# Substitutions in a minibinder against ribonuclease P protein

The target was the ribonuclease P protein component from Brevibacterium, and the starting design was a helical minibinder of 63 residues.

Target sequence: MLPARNRIRRPEDFKRIFRSGRKAGSQTLVVHADLDTAHAPRVGFIVSKAVGNAVTRNLVKRRLRAISAELIDQLRGDYVIRAHPKAAHSDYAELKDSVQTALQRIHADQRL

Starting design: SEKAIEKFIKEFTKKVKKYGPEVNIEEIVDLFEEYLKEYLGDGISPEERSEAIDKFLELFFAD

Folding the sequences together gives this model.
């Protein structure tokens, strides 16, 4: 669903994204971003045990990857999505809305 | 308190930074959350927990 070339897995990439300081969050998740990179958009995911058991975490991760693939044309750089425990109790539409809202805030903040 | 959280972040980061950059990020976040819960119990809000994790990750990856 989200191709491997559009995934962030390397510690160096997470480091760069967190150090950029650009983020927006909600009760459901936090999105960190490093905008306007020279390569195709990439998305990384952090879903800790606080979200739930392995089945729940895999479901949340799968949904976030699918959402990221749906929104790929709106992305302009590298992103990390970290799920909050509430993500386990949100449906797909709620998770997608949370990601879109975070992206809108992140992209709007670029001008400030 | 916020001061207690900041002290915990610094001490935990110092302790785990010796494991190097190859550590799995989800595993290190899991460990951080577990130790934070033992340290503060119910004395931390979800928002404070989220900010603590963000500050930890910034410090852990700082160079």
């Amino acid at each position: 669903m989200l191709p491997a070339r559009n995934r962030i897995r390397r510690p160096e990439d997470f480091k760069r994204i967190f150090r950029s300081g650009r983020k927006a969050g909600s009760q459901t998740l936090v999105v960190h971003a490093d905008l306007d990179t020279a390569h195709a958009p990439r998305v990384g995911f952090i879903v800790s045990k606080a979200v739930g058991n392995a089945v729940t975490r895999n479901l949340v991760k799968r949904r976030l990857r699918a959402i990221s693939a749906e929104l790929i044309d709106q992305l302009r750089g590298d992103y990390v999505i970290r799920a909050h425990p509430k993500a386990a109790h949100s449906d797909y539409a709620e998770l997608k809305d949370s990601v879109q809202t975070a992206l809108q805030r992140i992209h709007a903040d670029q001008r400030l | 308190s916020e001061k207690a959280i900041e002290k915990f972040i610094k001490e935990f980061t110092k302790k785990v930074k010796k494991y190097g950059p190859e550590v799995n990020i989800e595993e290190i976040v899991d460990l951080f959350e577990e130790y934070l819960k033992e340290y503060l119990g119910d004395g931390i809000s979800p928002e404070e927990r989220s900010e603590a994790i963000d500050k930890f990750l910034e410090l852990f990856f700082a160079d």

All structures and binding outcomes here were computed, not measured.

On the binder's second helix, Ile25 lay against target Phe14, Phe18 and Ile46, while Glu26, Asp30 and Glu33 hydrogen-bonded along target residues 47 to 49. On its third helix, Ser50, Glu51, Ile53 and Asp54 faced target Lys23, His32, Arg82 and His84, and Leu57 and Phe61 met target Phe18. This design was the first lead, and each variant was built from and compared with the current lead.

## 1. Glu26Phe + Ile53Tyr

The binder was altered by Glu26Phe + Ile53Tyr, and its predicted grip loosened greatly. Binder Glu26 had formed a salt bridge with target Lys61, which phenylalanine cannot do, and Ile53 had rested against target Arg82. The variant could not be placed reliably, so neither substitution could be blamed alone.

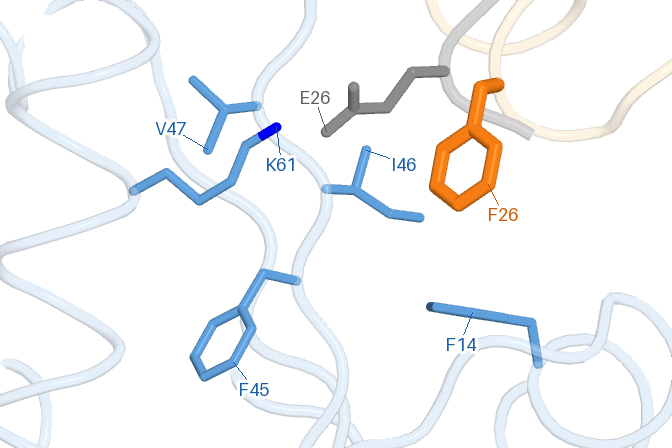
Glu26Phe near target Phe14, Ile46, Val47 and Lys61, with the old side chain gray, the new one orange and target residues blue. Here and below, any dashes link polar atoms that lie close in one sampled model; some don't hold up in repeat predictions, and the text doesn't count them.

## 2. Ile25Met + Glu26Tyr

Swapping in Ile25Met + Glu26Tyr gave a weaker predicted binder. Met25 kept target Phe14 and Phe18 but lost Ile46. Tyr26 gave up the bonds to target Lys61 and Val47, reaching Phe14 and the Phe45 backbone instead. The binder shifted, and its Asp30 left target Lys49, suggesting that the original pair helped position this helix.

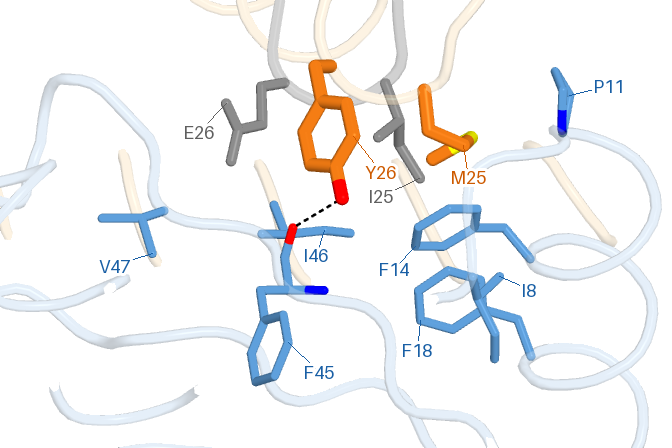
Ile25Met and Glu26Tyr near target Phe14, Phe18, Phe45 and Ile46.

## 3. Glu33Arg

With Glu33Arg, the modelled interaction was undermined. Binder Glu33 had hydrogen-bonded to target Ser48, whereas arginine only leaned on target Ala50. Binder Asp30 picked up Ser48, but Ile25 lost target Phe18. A positive charge probably suited this basic target poorly.

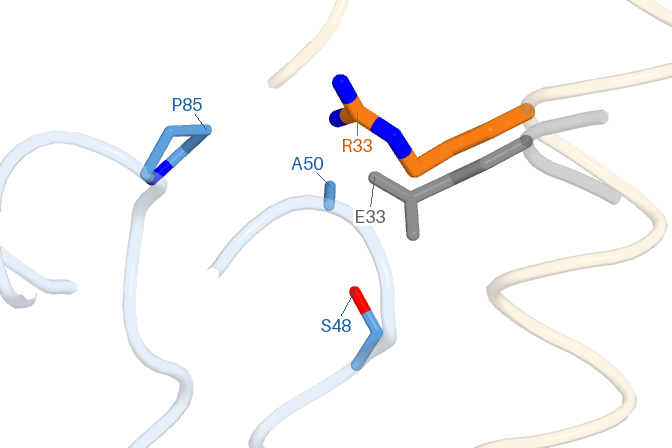
Glu33Arg beside target Ser48, Ala50 and Pro85.

## 4. Glu58Ile

The Glu58Ile variant seemed, by prediction, to bind more strongly than the current lead. On the binder's third helix, Glu58 had only grazed target Phe18, while isoleucine settled against it. A hydrocarbon side chain plausibly suited the aromatic ring better than a carboxylate. This variant became the lead.

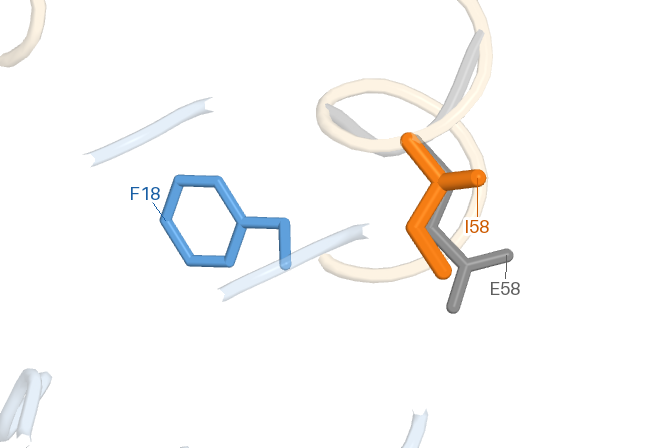
Glu58Ile beside target Phe18.

## 5. Phe61Pro + Asp63Glu

With Phe61Pro + Asp63Glu, predicted engagement likely remained steady. Binder Phe61 had covered target Lys15 and Phe18, but proline merely brushed Lys15 and Arg19. The terminal residue lost its faint contacts, while binder Ile25 gained target Pro11. The ring at 61 appeared dispensable, and the lead was kept.

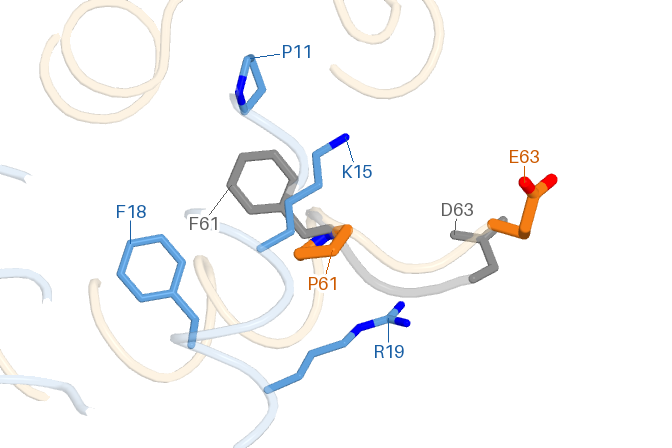
Phe61Pro and Asp63Glu near target Lys15, Phe18 and Arg19.

## 6. Ser50Ile + Ile58Leu

In predicted binding, the Ser50Ile + Ile58Leu variant was severely impaired. No dependable placement emerged. The side chain of binder Ser50 had hydrogen-bonded to target Arg82 and His84, which isoleucine cannot do. That seemed the harsher change, although leucine beside target Phe18 was not tested separately.

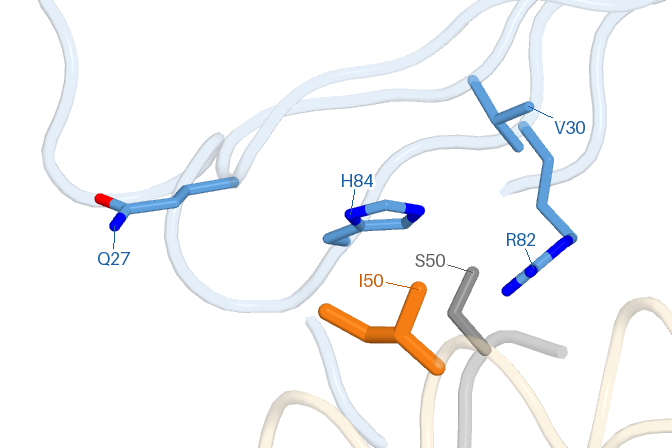
Ser50Ile among target Gln27, Val30, Arg82 and His84.

## 7. Ser50Thr

The binder was altered by Ser50Thr, which loosened its computed grip. Threonine kept the backbone bond to target Arg82 and still touched His84, but lost both side-chain hydrogen bonds. Branching close to the backbone may have misdirected its hydroxyl.

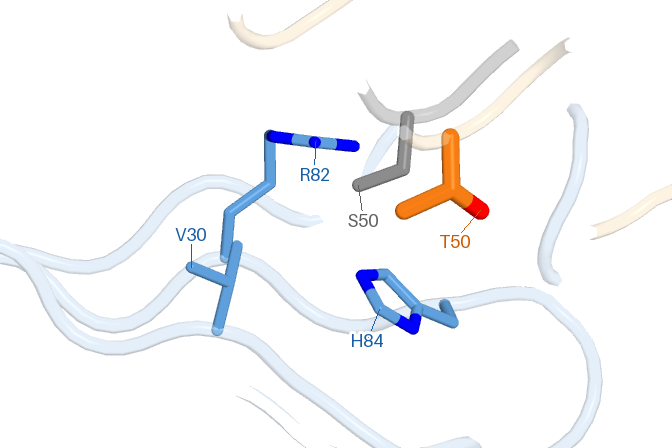
Ser50Thr beside target Val30, Arg82 and His84.

## 8. Asp30Asn + Ile53Val

Swapping in Asp30Asn + Ile53Val left predicted binding about level with the current lead. Binder Asn30 preserved the hydrogen bond to the target Lys49 backbone and also touched Ser48, so that bond apparently needed no charge. Val53 met target Arg82 as isoleucine had. Neither substitution was adopted here.

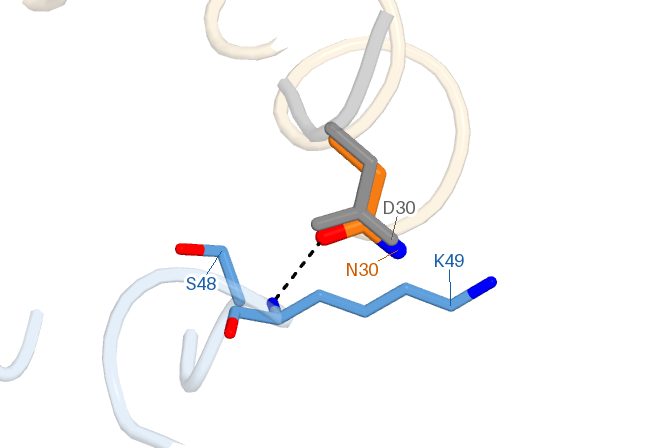
Asp30Asn beside target Ser48 and Lys49.

## 9. Ile53Leu + Asp63Pro

Owing to Ile53Leu + Asp63Pro, the predicted interaction was weakened. Binder Leu53 still met target Arg82, Pro63 turned a glancing contact with target Arg19 into a fuller one, and binder Val29 gained target Ile46. These contacts did not explain the decline, though losing an acid near basic target residues may have mattered.

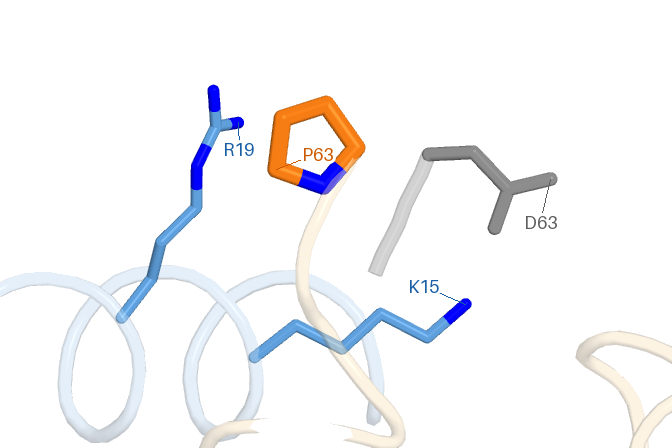
Asp63Pro near target Lys15 and Arg19.

## 10. Asp30Asn + Ser50Asn

The Asp30Asn + Ser50Asn variant appeared to bind more strongly than the current lead in the model. Binder Asn30 behaved as in variant 8. Asn50, polar and unbranched near the backbone, kept the hydrogen bond to target His84 and its backbone bond to Arg82, but not serine's side-chain bond to Arg82. Binder Asp54 nestled against target Lys23 and Val30, while Ile58 left target Phe18. Variant 8 hinted that Asn50 mattered more, without isolating it. Both substitutions were carried forward.

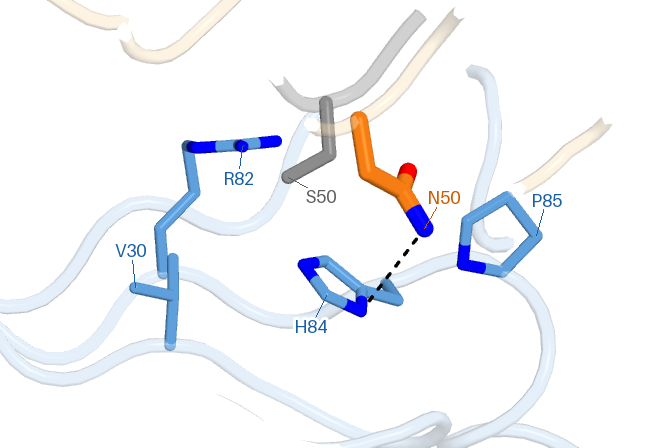
Ser50Asn among target Val30, Arg82, His84 and Pro85.

## 11. Pro46Gln + Phe60Tyr

With Pro46Gln + Phe60Tyr, predicted engagement likely intensified. Neither original residue, both on the third helix, had held the target. Binder Gln46 now reached target Pro85, while Tyr60 made no lasting contact. Binder Val29, Ile58 and Ala62 gained target Ile46, His32 and Lys15, respectively, so a broader settling may have contributed. The pair entered the lead.

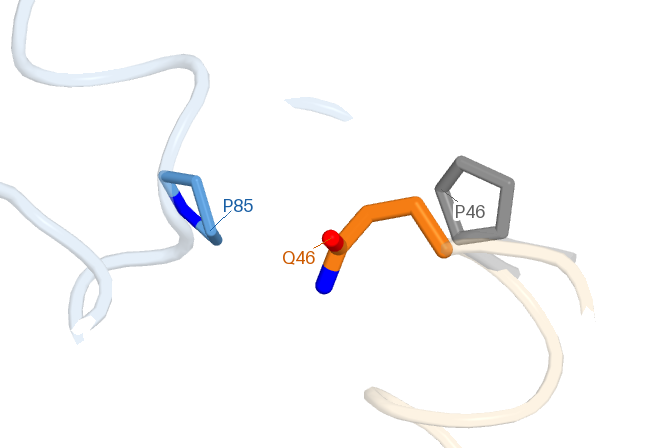
Pro46Gln beside target Pro85.

## 12. Leu59Ile + Phe61Gly

In modelled binding, the Leu59Ile + Phe61Gly variant was improved. Binder residue 59 stayed off the target. Gly61 gave up the ring's contacts with target Lys15 and Phe18, but its backbone hydrogen-bonded to Arg19, perhaps because glycine allowed a closer approach. Elsewhere, binder Ile25 gained target Pro11, Ile58 moved from target His32 to Gly21, and Asp54 lost its salt bridge to target Lys23. Both substitutions were kept.

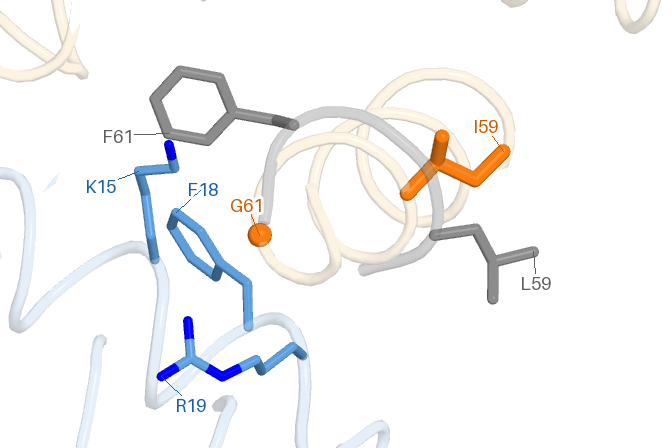
Leu59Ile and Phe61Gly near target Lys15, Phe18 and Arg19, with the old binder laid onto the new pose.

## 13. Tyr39Asn + Ile53Val

The binder was altered by Tyr39Asn + Ile53Val, and its predicted grip stayed much as it was. Binder residue 39 lay outside the interface, and Val53 again met target Arg82. Binder Asp54 lost its hydrogen bond to target His32 without evident cost. The lead stood.

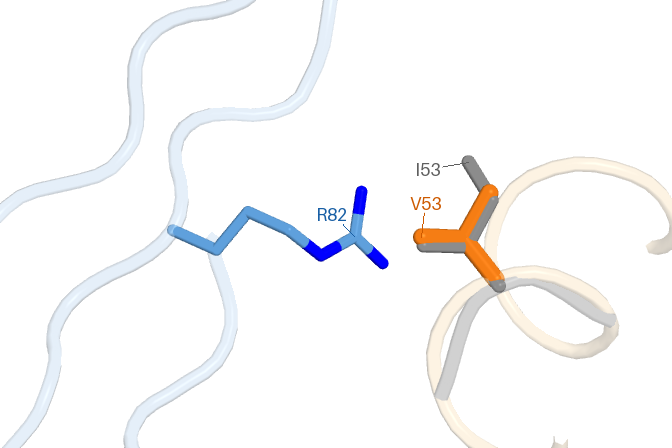
Ile53Val beside target Arg82.

## 14. Leu40Phe + Asp42Gly

Swapping in Leu40Phe + Asp42Gly gave a binder expected to perform like the current lead. These binder positions, in the second helix and the following loop, had no persistent target contact before or after. Neither change was retained.

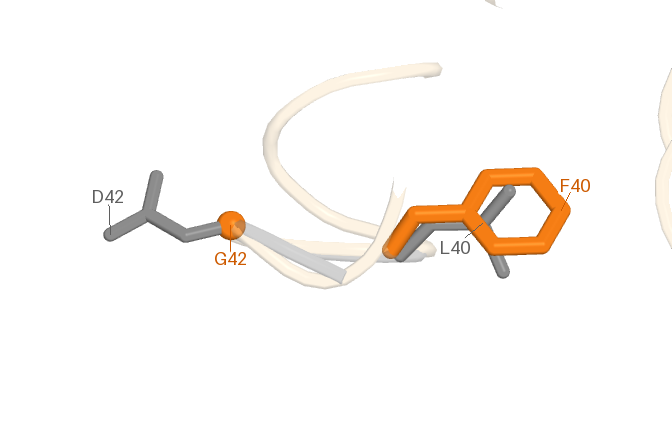
Leu40Phe and Asp42Gly, with no target residue close enough to draw.

## 15. Asp54Thr

Because of Asp54Thr, the computed interaction was badly undermined, and the binder's position became uncertain. Binder Asp54 had sat against target Lys23, Val30 and His32, hydrogen-bonding to His32 and forming a salt bridge with Arg82. Neutral threonine could not supply that charge pairing, a likely cause of the loss.

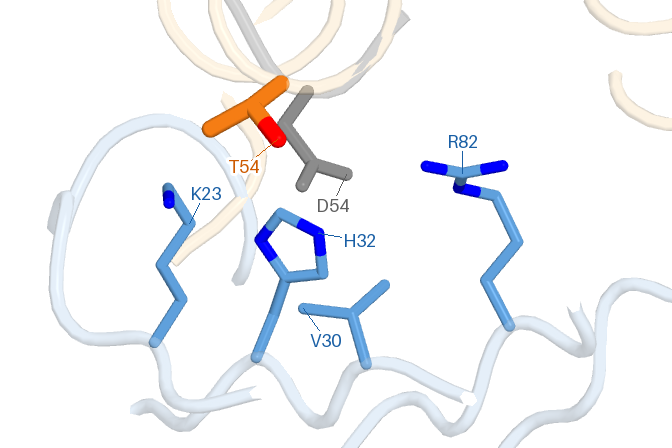
Asp54Thr among target Lys23, Val30, His32 and Arg82, with the variant laid onto the earlier design's pose.

## 16. Ile25Val + Asp54Thr

The Ile25Val + Asp54Thr variant seemed, by prediction, to bind far less strongly than the current lead. The shorter Val25 missed target Ile46. Binder Thr54 touched target Lys23 and hydrogen-bonded to Arg82, but lacked the salt bridge and the Val30 and His32 contacts. Binder Asn50 also lost its backbone bond to Arg82. Since Asp54Thr alone had been so damaging, valine's share remained unclear.

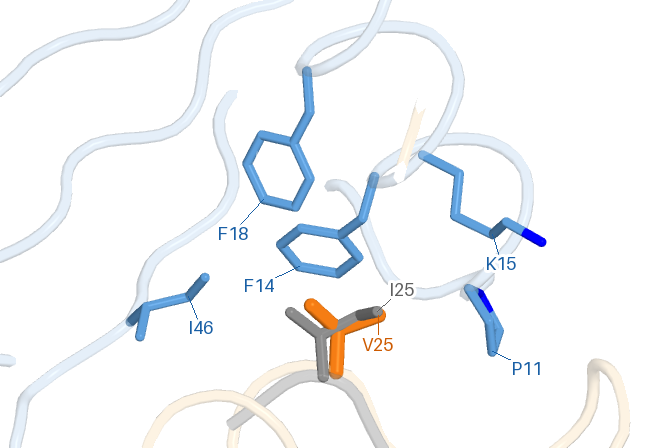
Ile25Val near target Pro11, Phe14, Phe18 and Ile46.

## 17. Tyr60Arg + Gly61Asn

With Tyr60Arg + Gly61Asn, predicted engagement likely faded. In the current lead, binder Tyr60 had come to rest against target Lys15, a contact arginine lost, possibly through charge repulsion. Binder Asn61 touched target Lys15 and Phe18 but lacked the backbone bond to Arg19. Either loss could have contributed.

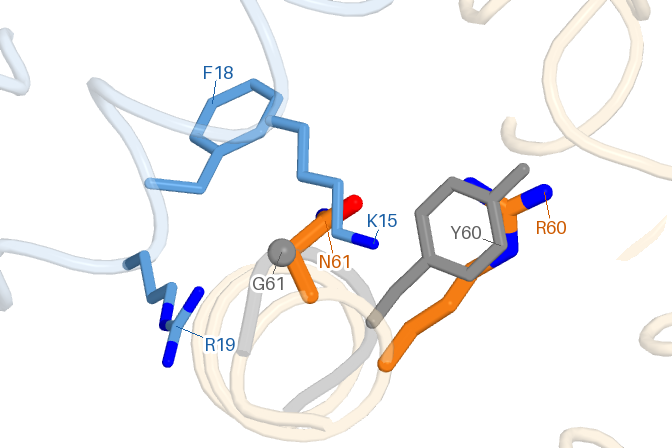
Tyr60Arg and Gly61Asn near target Lys15, Phe18 and Arg19.

## 18. Tyr39Asn

In predicted binding, the Tyr39Asn variant was essentially unchanged. Neither side chain at this second-helix position engaged the target, in agreement with variant 13, and the substitution was not adopted.

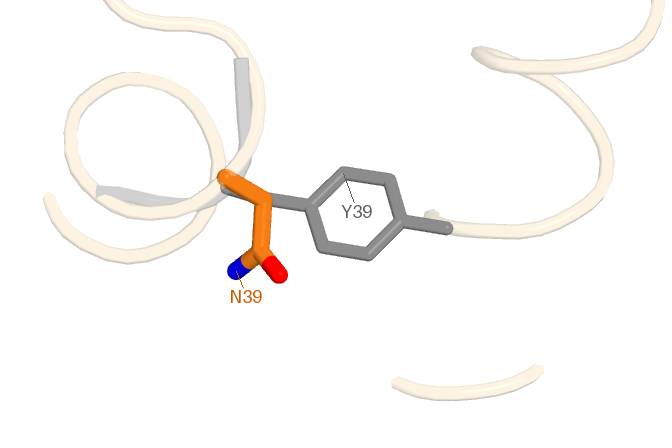
Tyr39Asn, with no target residue near enough to show.

## The final design and what the target favors

The best design was variant 12, carrying Asp30Asn + Pro46Gln + Ser50Asn + Glu58Ile + Leu59Ile + Phe60Tyr + Phe61Gly. It was predicted to bind far better than the start, with a confidently modelled interface.

Final design: SEKAIEKFIKEFTKKVKKYGPEVNIEEIVNLFEEYLKEYLGDGISQEERNEAIDKFLIIYGAD

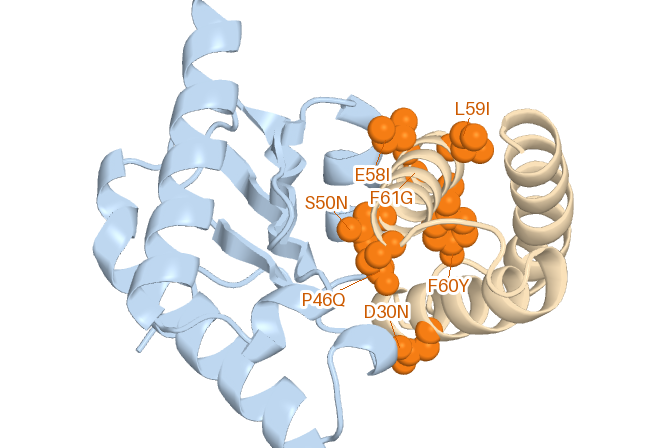
The final complex, with the target pale blue, the binder pale orange and side chains that differ from the start as orange spheres.

On the binder's third helix, the predictions favored aspartate at 54, paired with target Arg82, and asparagine or serine at 50, hydrogen-bonded to target His84. Isoleucine or valine served at 53, with hydrophobic Leu57 against target Phe18 and Ile58 beside target Gly21 and Lys23. Binder Gln46, Tyr60 and Gly61, meeting target Pro85, Lys15 and Arg19, were favored only as parts of pairs.

On the second helix, the predictions favored keeping Ile25 in the target's hydrophobic patch of Phe14, Phe18 and Ile46, and glutamates at 26 and 33 for target Lys61 and Ser48. Asparagine or aspartate at 30 could bond to the target Lys49 backbone.

Changes at binder positions 39, 40 and 42 made little difference. The predictions disfavored threonine at binder positions 50 or 54, arginine at 33, and the variants that put aromatic rings at 26, isoleucine at 50 or arginine at 60.